The target was an excisionase family DNA binding domain protein from Burkholderiales.

Target sequence: MSTPTESVLTVKEVADYLRVNQRTVYRLAVERRLPGFKVGATWRFKRGDIDAWIAAQSSAIASPDAAAAPGEGRKT

Starting nanobody (VHH), numbered sequentially along the chain: QLQLVESGGGLVQAGGSMRLSCAASGTIEDNVMGWHRQAPGKQRELVAKILLHFISYDDSVKGRFTISRDNTKNTVYLQMNSLKVEDTAVYYCAAAVYRGGEKTYWGQGTQVTVSS

The two are predicted to dock like this:
């Protein structure tokens, strides 16, 4: 399964890509923490959405100043 | 609620090595984990972060510091090699958790002092 444009991944493929077990992918999908959608009873994921999720998550723990454009003493 | 406890800090000579540990009270596998540091009179800065197996470092520590995790122990490590006096700071473990909204959890910090 390897159509690169708009590739749609299974739980197993996402687990391999992220180096986690499938239970983790399932949990993240159910908790709406990983971008995915259901096809029937099965979870599917767009590769581009997974990559965007990684980028967004990585930005979340950045310097406190990255989240603000205050005049000054704004709390984080 | 996730609790983070750092350990491993202390005094080390320049050129030396030290490993910091951050034990979490729950699973960290899906969280962005990171190490920040704050030197006296400076703002807190991100040193390293890990999300799953994706890793990023501040340029000032790249090649000298290594972040890793052990999922069986819910622990994140920062291996610091070739330490410099400028690395002296309080090091904080942090976790970004996306559950019903974004939250960042911080440890209490551990002092690392590099003497020349």
């Amino acid at each position: 399964m390897s159509t690169p444009t708009e590739s749609v991944l299974t739980v197993k493929e996402v687990a391999d890509y992220l180096r986690v077990n499938q239970r983790t992918v399932y949990r993240l999908a159910v908790e709406r923490r990983l971008p995915g959608f259901k096809v029937g009873a099965t979870w599917r994921f767009k590769r581009g959405d997974i990559d965007a999720w990684i980028a967004a998550q990585s930005s979340a723990i950045a310097s406190p100043d990255a989240a603000a454009a205050p005049g000054e003493g704004r709390k984080t | 609620q996730l609790q983070l406890v750092e350990s491993g800090g202390g005094l080390v000579q320049a050129g030396g090595s030290m490993r910091l540990s951050c034990a979490a009270s729950g699973t960290i596998e899906d969280n962005v984990m990171g190490w920040h540091r704050q030197a006296p009179g400076k703002q807190r800065e991100l040193v390293a972060k890990i999300l799953l197996h994706f890793i990023s470092y501040d340029d000032s520590v790249k090649g000298r510091f290594t972040i890793s995790r052990d999922n069986t122990k819910n622990t994140v490590y920062l291996q610091m090699n070739s330490l410099k006096v400028e690395d002296t700071a309080v090091y904080y473990c942090a976790a970004a958790v996306y559950r019903g909204g974004e939250k960042t959890y911080w440890g209490q910090g551990t002092q690392v002092t590099v003497s020349s």

None of these binders was made or tested, so every structure and binding outcome is a prediction.

The predicted interface for p.Ala94Val/p.Thr104Leu was about as good as that of the starting nanobody, which stayed the baseline. Both positions are in CDR3. Valine rested against target Ile61 just as alanine had, while leucine gave up the threonine's marginal contact with target Ala60. Elsewhere, binder Asn31 lost its hydrogen bond to target Arg33 and binder His36 stopped packing against target Ile61, with no apparent net cost.

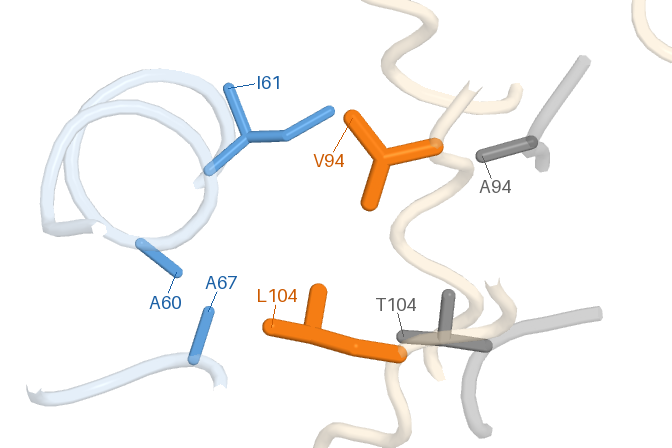
Mutations p.Ala94Val/p.Thr104Leu, with old side chains in gray, new ones in orange, and target Ala60, Ile61 and Ala67 in blue. In every panel, a dashed line is a polar contact in that particular model; the description keeps to bonds found in a majority of the models.

Given p.His53Gln/p.Phe54Tyr, the nanobody was expected to bind worse. In the baseline's CDR2, His53 hydrogen bonded to the backbone of target Leu18 and lay against target Leu18 and Arg19, while Phe54 covered target Ile54. The variant could not be placed reliably. Removing the histidine ring or bringing a hydroxyl to a greasy contact could each have been responsible.

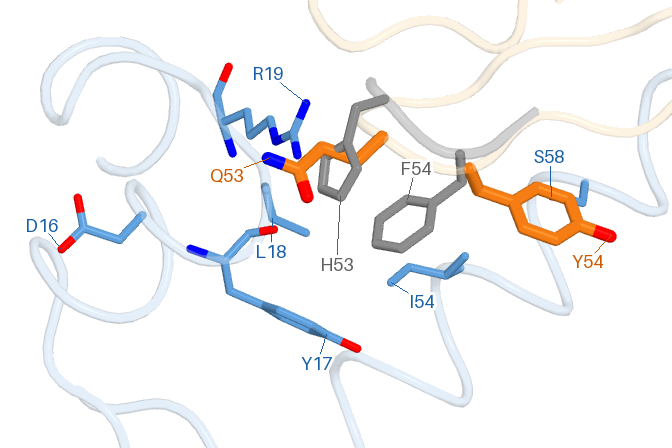
Variant p.His53Gln/p.Phe54Tyr laid onto the baseline pose, with target Tyr17, Leu18, Arg19 and Ile54.

With p.Phe54Tyr/p.Arg99Glu, predicted binding deteriorated relative to the baseline. CDR3 Arg99 had only grazed target Arg33, and on charge alone glutamate should have been a better neighbor. No dependable pose emerged to check that. Tyrosine at binder position 54 had now appeared in two weaker variants, which cast suspicion on it without isolating it.

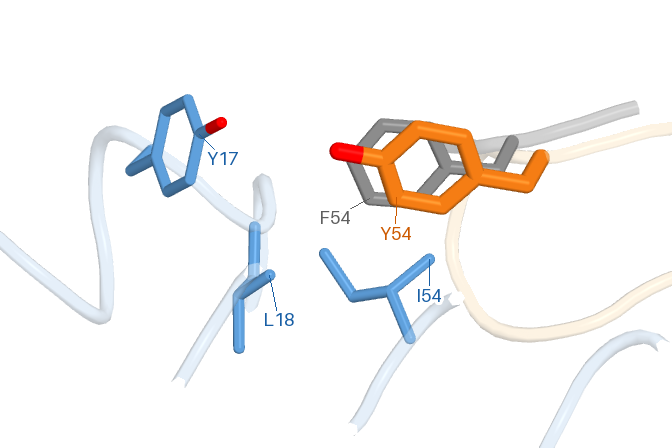
Mutation p.Phe54Tyr beside target Tyr17, Leu18 and Ile54.

The modelled interface for p.His53Asp/p.Tyr98Asp was poorer than the baseline's. Two binder rings became short carboxylates: His53, which had met target Leu18 and Arg19, and CDR3 Tyr98, which had leaned on target Gln57. The new contacts were uncertain, but aspartate offers little packing surface and normally cannot donate a hydrogen bond to a backbone carbonyl.

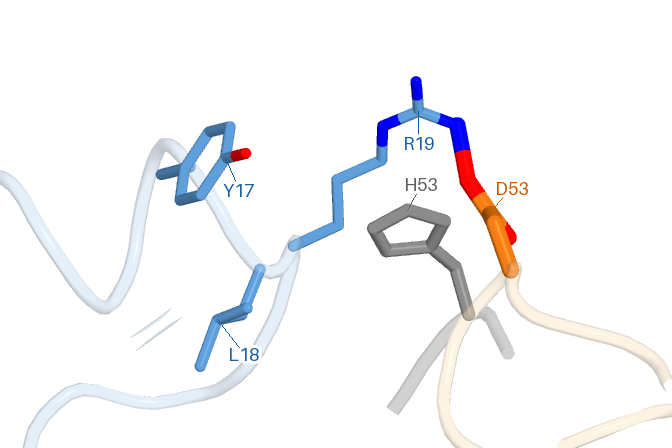
Mutation p.His53Asp with target Tyr17, Leu18 and Arg19.

A nanobody carrying p.Val32Thr/p.Tyr98His was predicted to bind much as the baseline did, and neither mutation was kept. CDR1 Val32 had touched target Gln57 and Ile61, sharing the glutamine with binder Tyr98. Threonine preserves valine's branched shape and histidine is still a flat ring, which may explain the tolerance, although the variant's placement was unresolved.

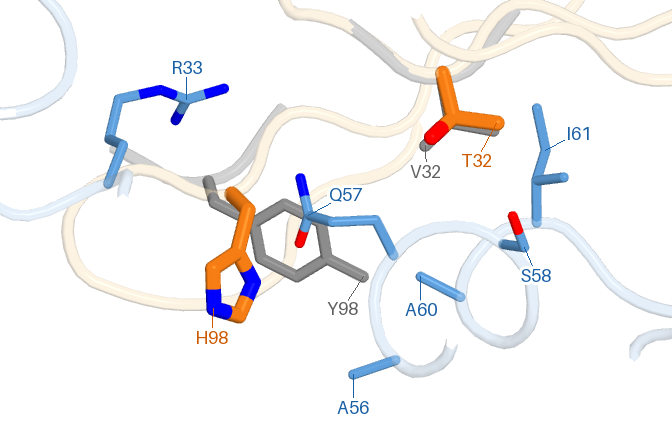
Variant p.Val32Thr/p.Tyr98His laid onto the baseline pose, with target Arg33, Gln57, Ala60 and Ile61.

For p.Gly34Trp/p.Val97Glu, computed binding fell below the baseline. CDR1 Gly34 had sat just within reach of target Ile61, whereas CDR3 Val97 had no consistent target contact. There was no trustworthy model of the new complex. One plausible reading is that tryptophan filled space that glycine had left open for the target's isoleucine.

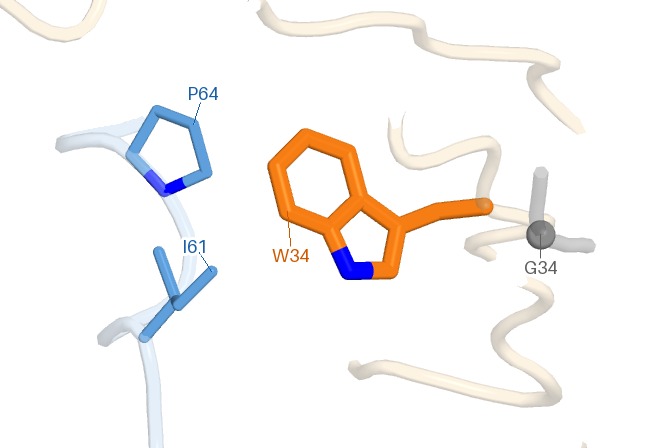
Mutation p.Gly34Trp near target Ile61 and Pro64.

The interface for p.Glu29Tyr/p.Ala96Ile was predicted to be worse than the baseline's. CDR1 Glu29 had hydrogen bonded to target Thr24, and the methyl of CDR3 Ala96 had fitted against target Ala60 and Ile61. Both replacements are bulkier, so a disrupted polar contact or crowding against the helix was possible, but without a firm pose neither could be confirmed.

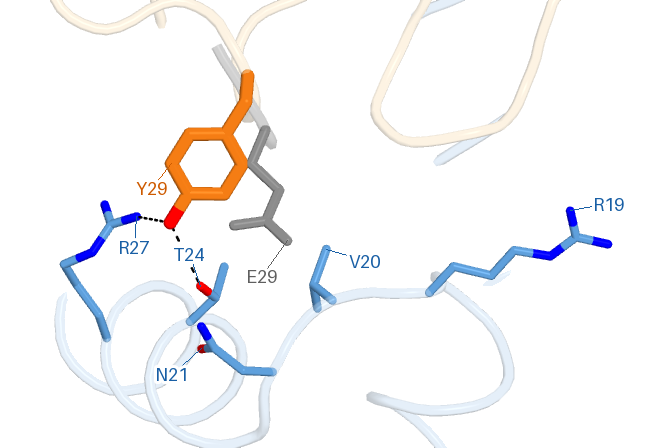
Mutation p.Glu29Tyr among target Val20, Asn21, Thr24 and Arg27.

Given p.Ala95Asp/p.Tyr98Trp, the nanobody was expected to bind about equally well, so the baseline stood. In CDR3, Ala95 had only brushed target Ile61, leaving little contact to lose. Tryptophan could in principle offer target Gln57 an aromatic face as tyrosine had, though the variant's geometry was too uncertain to show it.

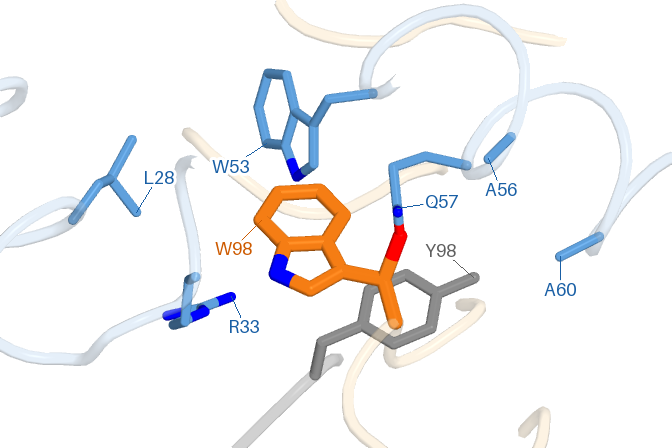
Mutation p.Tyr98Trp with target Arg33, Trp53, Ala56, Gln57 and Ala60.

With p.Glu29Ile/p.Lys49Thr, predicted binding stayed essentially unchanged, and the pair was not carried forward. Isoleucine cannot reproduce the glutamate's hydrogen bond to target Thr24. CDR2 Lys49 had bonded to the backbone of target Ser58 and lain along target Ile61, and threonine has much less reach. No reliable pose was available, but the tie suggested that neither original side chain was indispensable in this background.

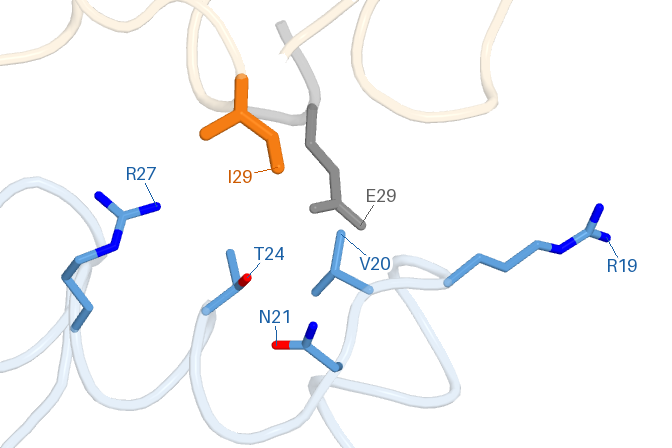
Mutation p.Glu29Ile near target Val20, Asn21, Thr24 and Arg27.

The computed interface for p.Phe54Met/p.Ala95Asn ranked below the baseline's. Methionine replaced the rigid ring on target Ile54 with a flexible chain, and asparagine added a polar group at a position bordering target Ile61. Where they ended up was unclear. Since aspartate at binder position 95 had been tolerated in another pairing, the lost ring seemed the likelier cause.

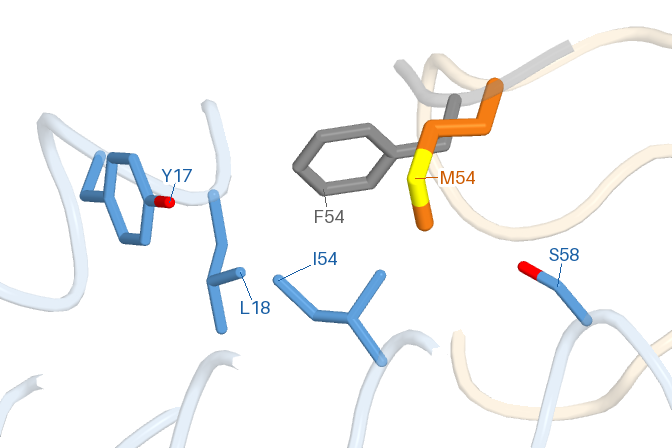
Mutation p.Phe54Met with target Tyr17, Leu18, Ile54 and Ser58.

A nanobody carrying p.Val32Pro/p.Leu51Phe was predicted to bind far better, and it became the baseline. In CDR2, Leu51 had reached only target Ile54, whereas phenylalanine spread across target Trp53, Ile54 and Gln57, about one turn of helix. In CDR1, proline kept valine's contacts with target Gln57 and Ile61.

The pose shifted, with binder Asp30 gaining a backbone hydrogen bond with target Arg33 and binder His36 losing its packing on target Ile61. A broad aromatic face suits that largely hydrophobic stretch of helix, and proline may have stiffened CDR1 in a useful shape. The mutations arrived together, so the gain belongs to the pair.

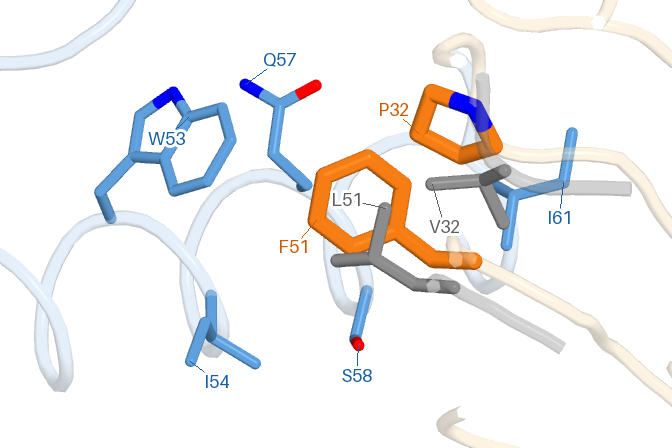
Mutations p.Val32Pro/p.Leu51Phe against target Trp53, Ile54, Gln57, Ser58 and Ile61.

For p.Asn31Leu/p.Glu102Thr, predicted binding improved on that baseline, and both mutations were carried forward. The contacts did not explain why. CDR1 Asn31 had hydrogen bonded to target Arg33, which leucine merely skimmed. CDR3 Glu102 had packed against target Ala60, while threonine made only glancing contact with target Ala60 and Arg74. The backbone hydrogen bond between binder Asp30 and target Arg33 disappeared as well.

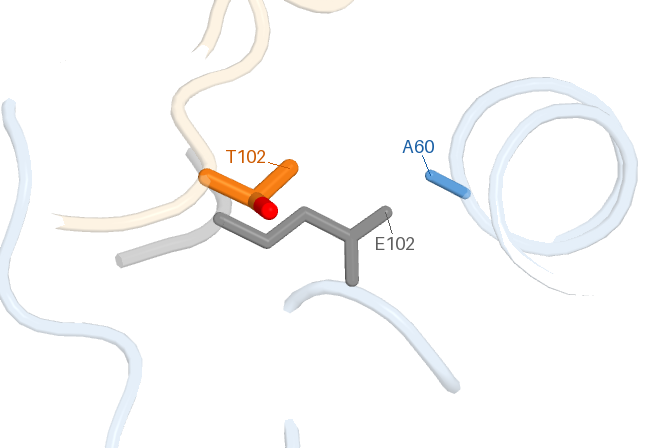
Mutation p.Glu102Thr beside target Ala60.

The predicted interface for p.Leu52Tyr/p.Phe54Met was far worse than the baseline's. These CDR2 positions had covered hydrophobic surface, Leu52 on target Leu18 and Trp53, and Phe54 on target Ile54. The variant found no convincing placement. Burying a tyrosine hydroxyl there could be costly, and methionine at binder position 54 had already featured in a weaker variant.

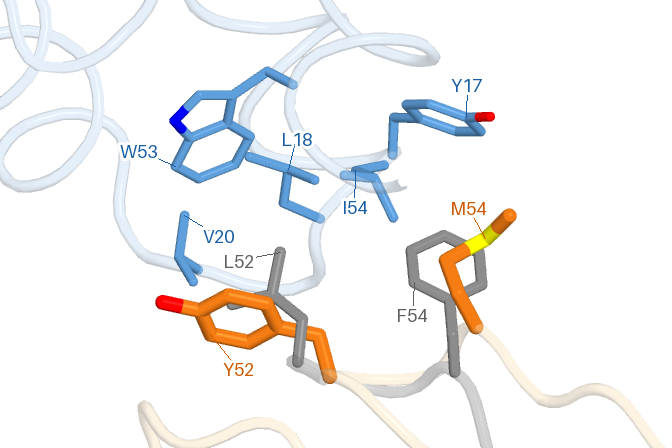
Mutations p.Leu52Tyr/p.Phe54Met with target Tyr17, Leu18, Val20, Trp53 and Ile54.

Given p.Pro32Leu/p.Met33Tyr, the nanobody was expected to bind much more weakly. In CDR1, Pro32 had sat against target Gln57 and Ile61, and Met33 had hardly reached the latter. Losing proline's backbone constraint while enlarging two adjacent side chains may have reshaped the loop, although no dependable structure supported that inference.

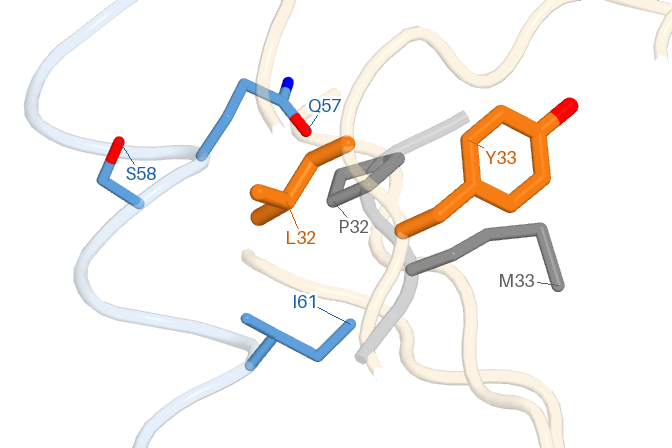
Mutations p.Pro32Leu/p.Met33Tyr near target Gln57, Ser58 and Ile61.

With p.Leu52Met/p.Ala94Met, modelled binding deteriorated relative to the baseline. Binder Met52 touched target Val20 but abandoned leucine's contacts with target Leu18 and Trp53. Binder Met94 kept target Ile61 and extended to target Pro64, and binder Tyr98 picked up target Ala56. Those additions did not rescue the variant, suggesting that covering target Leu18 and Trp53 mattered more than extra contact around CDR3.

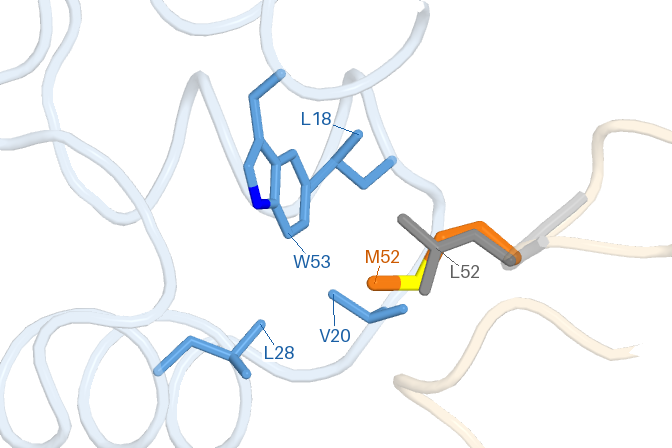
Mutation p.Leu52Met among target Leu18, Val20, Leu28 and Trp53.

The computed interface for p.Pro32Glu/p.Gly34His fell far short of the baseline's. Both original CDR1 residues were compact and close to target Ile61, with the proline also meeting target Gln57. The new arrangement could not be established. A charge and a polar ring would be awkward company for an isoleucine, and the result agreed with the earlier losses involving bulky residues at these positions.

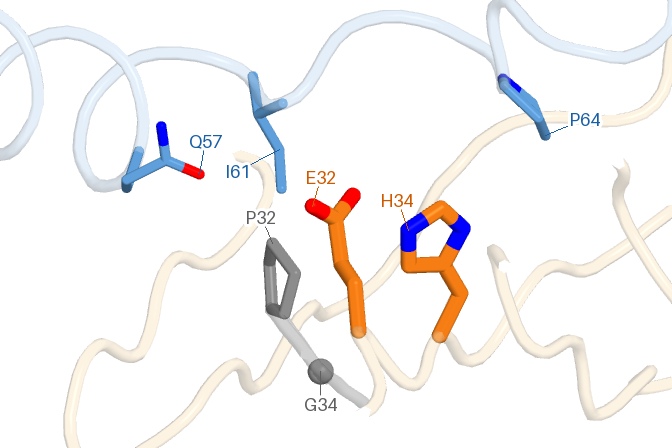
Mutations p.Pro32Glu/p.Gly34His with target Gln57, Ile61 and Pro64.

A nanobody carrying p.Leu31Asn/p.His53Tyr was predicted to bind worse. Restoring asparagine brought back its hydrogen bond to target Arg33. Tyrosine retained histidine's packing on target Leu18 and Arg19, but its hydrogen bond went to the backbone of target Tyr17 instead of Leu18. Binder Ala96 gained contact with target Ala60, and binder Arg99 came close to target Arg33. That repulsion or the redirected bond may have hurt, as may undoing half of an earlier favorable pair.

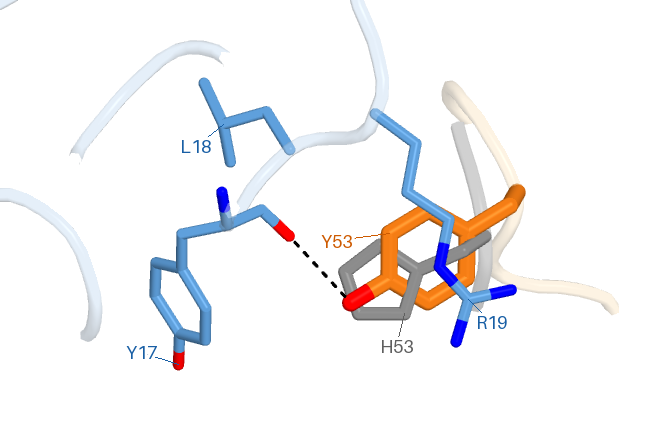
Mutation p.His53Tyr beside target Tyr17, Leu18 and Arg19.

For p.Leu52Phe/p.Thr104Gln, predicted binding improved, making this variant the baseline. Binder Phe52 held on to target Leu18 and Trp53 and added target Val20, covering what leucine and methionine had each reached only in part, without tyrosine's hydroxyl. In CDR3, Thr104 had made only faint contact with target Ala60 and Lys75. The longer glutamine hydrogen bonded to the backbone of target Ala60, Ser63 and Asp65 and lay against target Pro64 and Asp65. An amide plausibly suits this spot, where the helix ends and leaves backbone groups available.

The pose moved too. Binder Glu29 made a hydrogen bond to target Thr24 that the preceding baseline lacked, framework Arg44 met target Pro64, and binder Phe54 reached target Tyr17. Meanwhile binder Pro32 came off target Ile61 and binder His36 came off target Pro64. Neither mutation was tried alone, so their shares remained unknown.

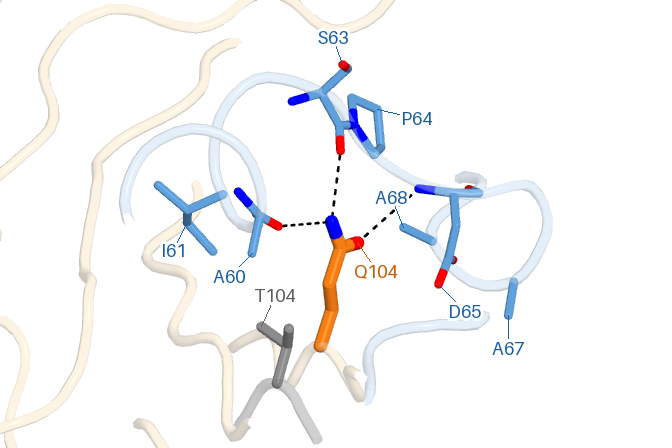
Mutation p.Thr104Gln with target Ala60, Ser63, Pro64 and Asp65.

The predicted interface for p.His53Glu/p.Phe54Met was far worse than this baseline's. Glutamate kept only the contact with target Arg19, losing both the packing and the backbone hydrogen bond at target Leu18. Methionine still touched target Ile54 but no longer target Tyr17. The pose shifted, and the bond from binder Glu29 to target Thr24 broke. Together, the mutations appeared to loosen CDR2's hold on the end of the target helix carrying Tyr17 and Leu18.

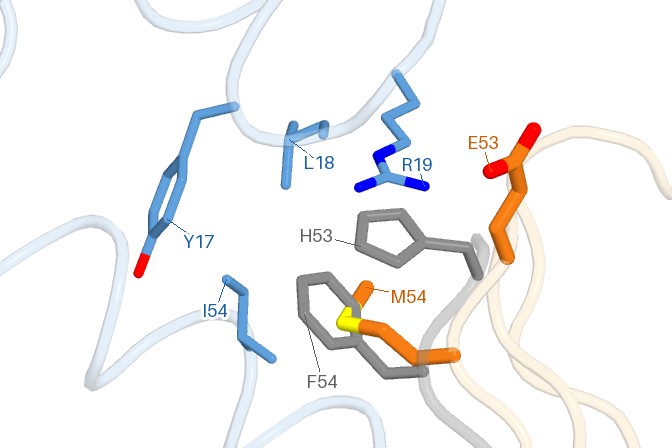
Mutations p.His53Glu/p.Phe54Met near target Tyr17, Leu18, Arg19 and Ile54.

The best design overall carried p.Asn31Leu/p.Val32Pro/p.Leu51Phe/p.Leu52Phe/p.Glu102Thr/p.Thr104Gln. It was predicted to bind far better than the starting nanobody, and its interface was modelled with confidence.

Final sequence: QLQLVESGGGLVQAGGSMRLSCAASGTIEDLPMGWHRQAPGKQRELVAKIFFHFISYDDSVKGRFTISRDNTKNTVYLQMNSLKVEDTAVYYCAAAVYRGGTKQYWGQGTQVTVSS

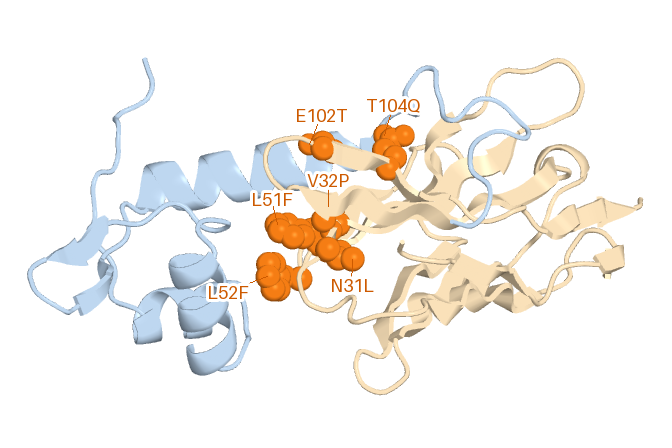
The whole final complex, with the target in pale blue, the binder in pale orange and side chains that differ from the start as orange spheres.

For this target, the predictions favored an aromatic CDR2 spread over hydrophobic surface. Binder Phe51 covered target Trp53, Ile54 and Gln57, binder Phe52 covered target Leu18, Val20 and Trp53, and binder Phe54 covered target Tyr17 and Ile54. Among them, binder His53 combined ring packing with a hydrogen bond to the backbone of target Leu18.

Along the target helix from Gln57 to Ile61, the predictions favored compact binder residues: proline at 32, glycine at 34 and alanine at 96. Where that helix ends, glutamine at binder position 104 supplied the reach and polarity to bond to the backbone. The best design also kept binder Asp30 in salt bridges with target Arg27 and Arg33, though that position was never varied. Leucine at binder position 31 and threonine at 102 were preferred as a pair, for no evident structural reason.

All mutations came in pairs, so the cautions for single positions are inferences. The predictions argued against replacing binder His53, especially with an acid, against tyrosine or methionine at binder positions 52 and 54, and against large or charged side chains at binder positions 32 and 34.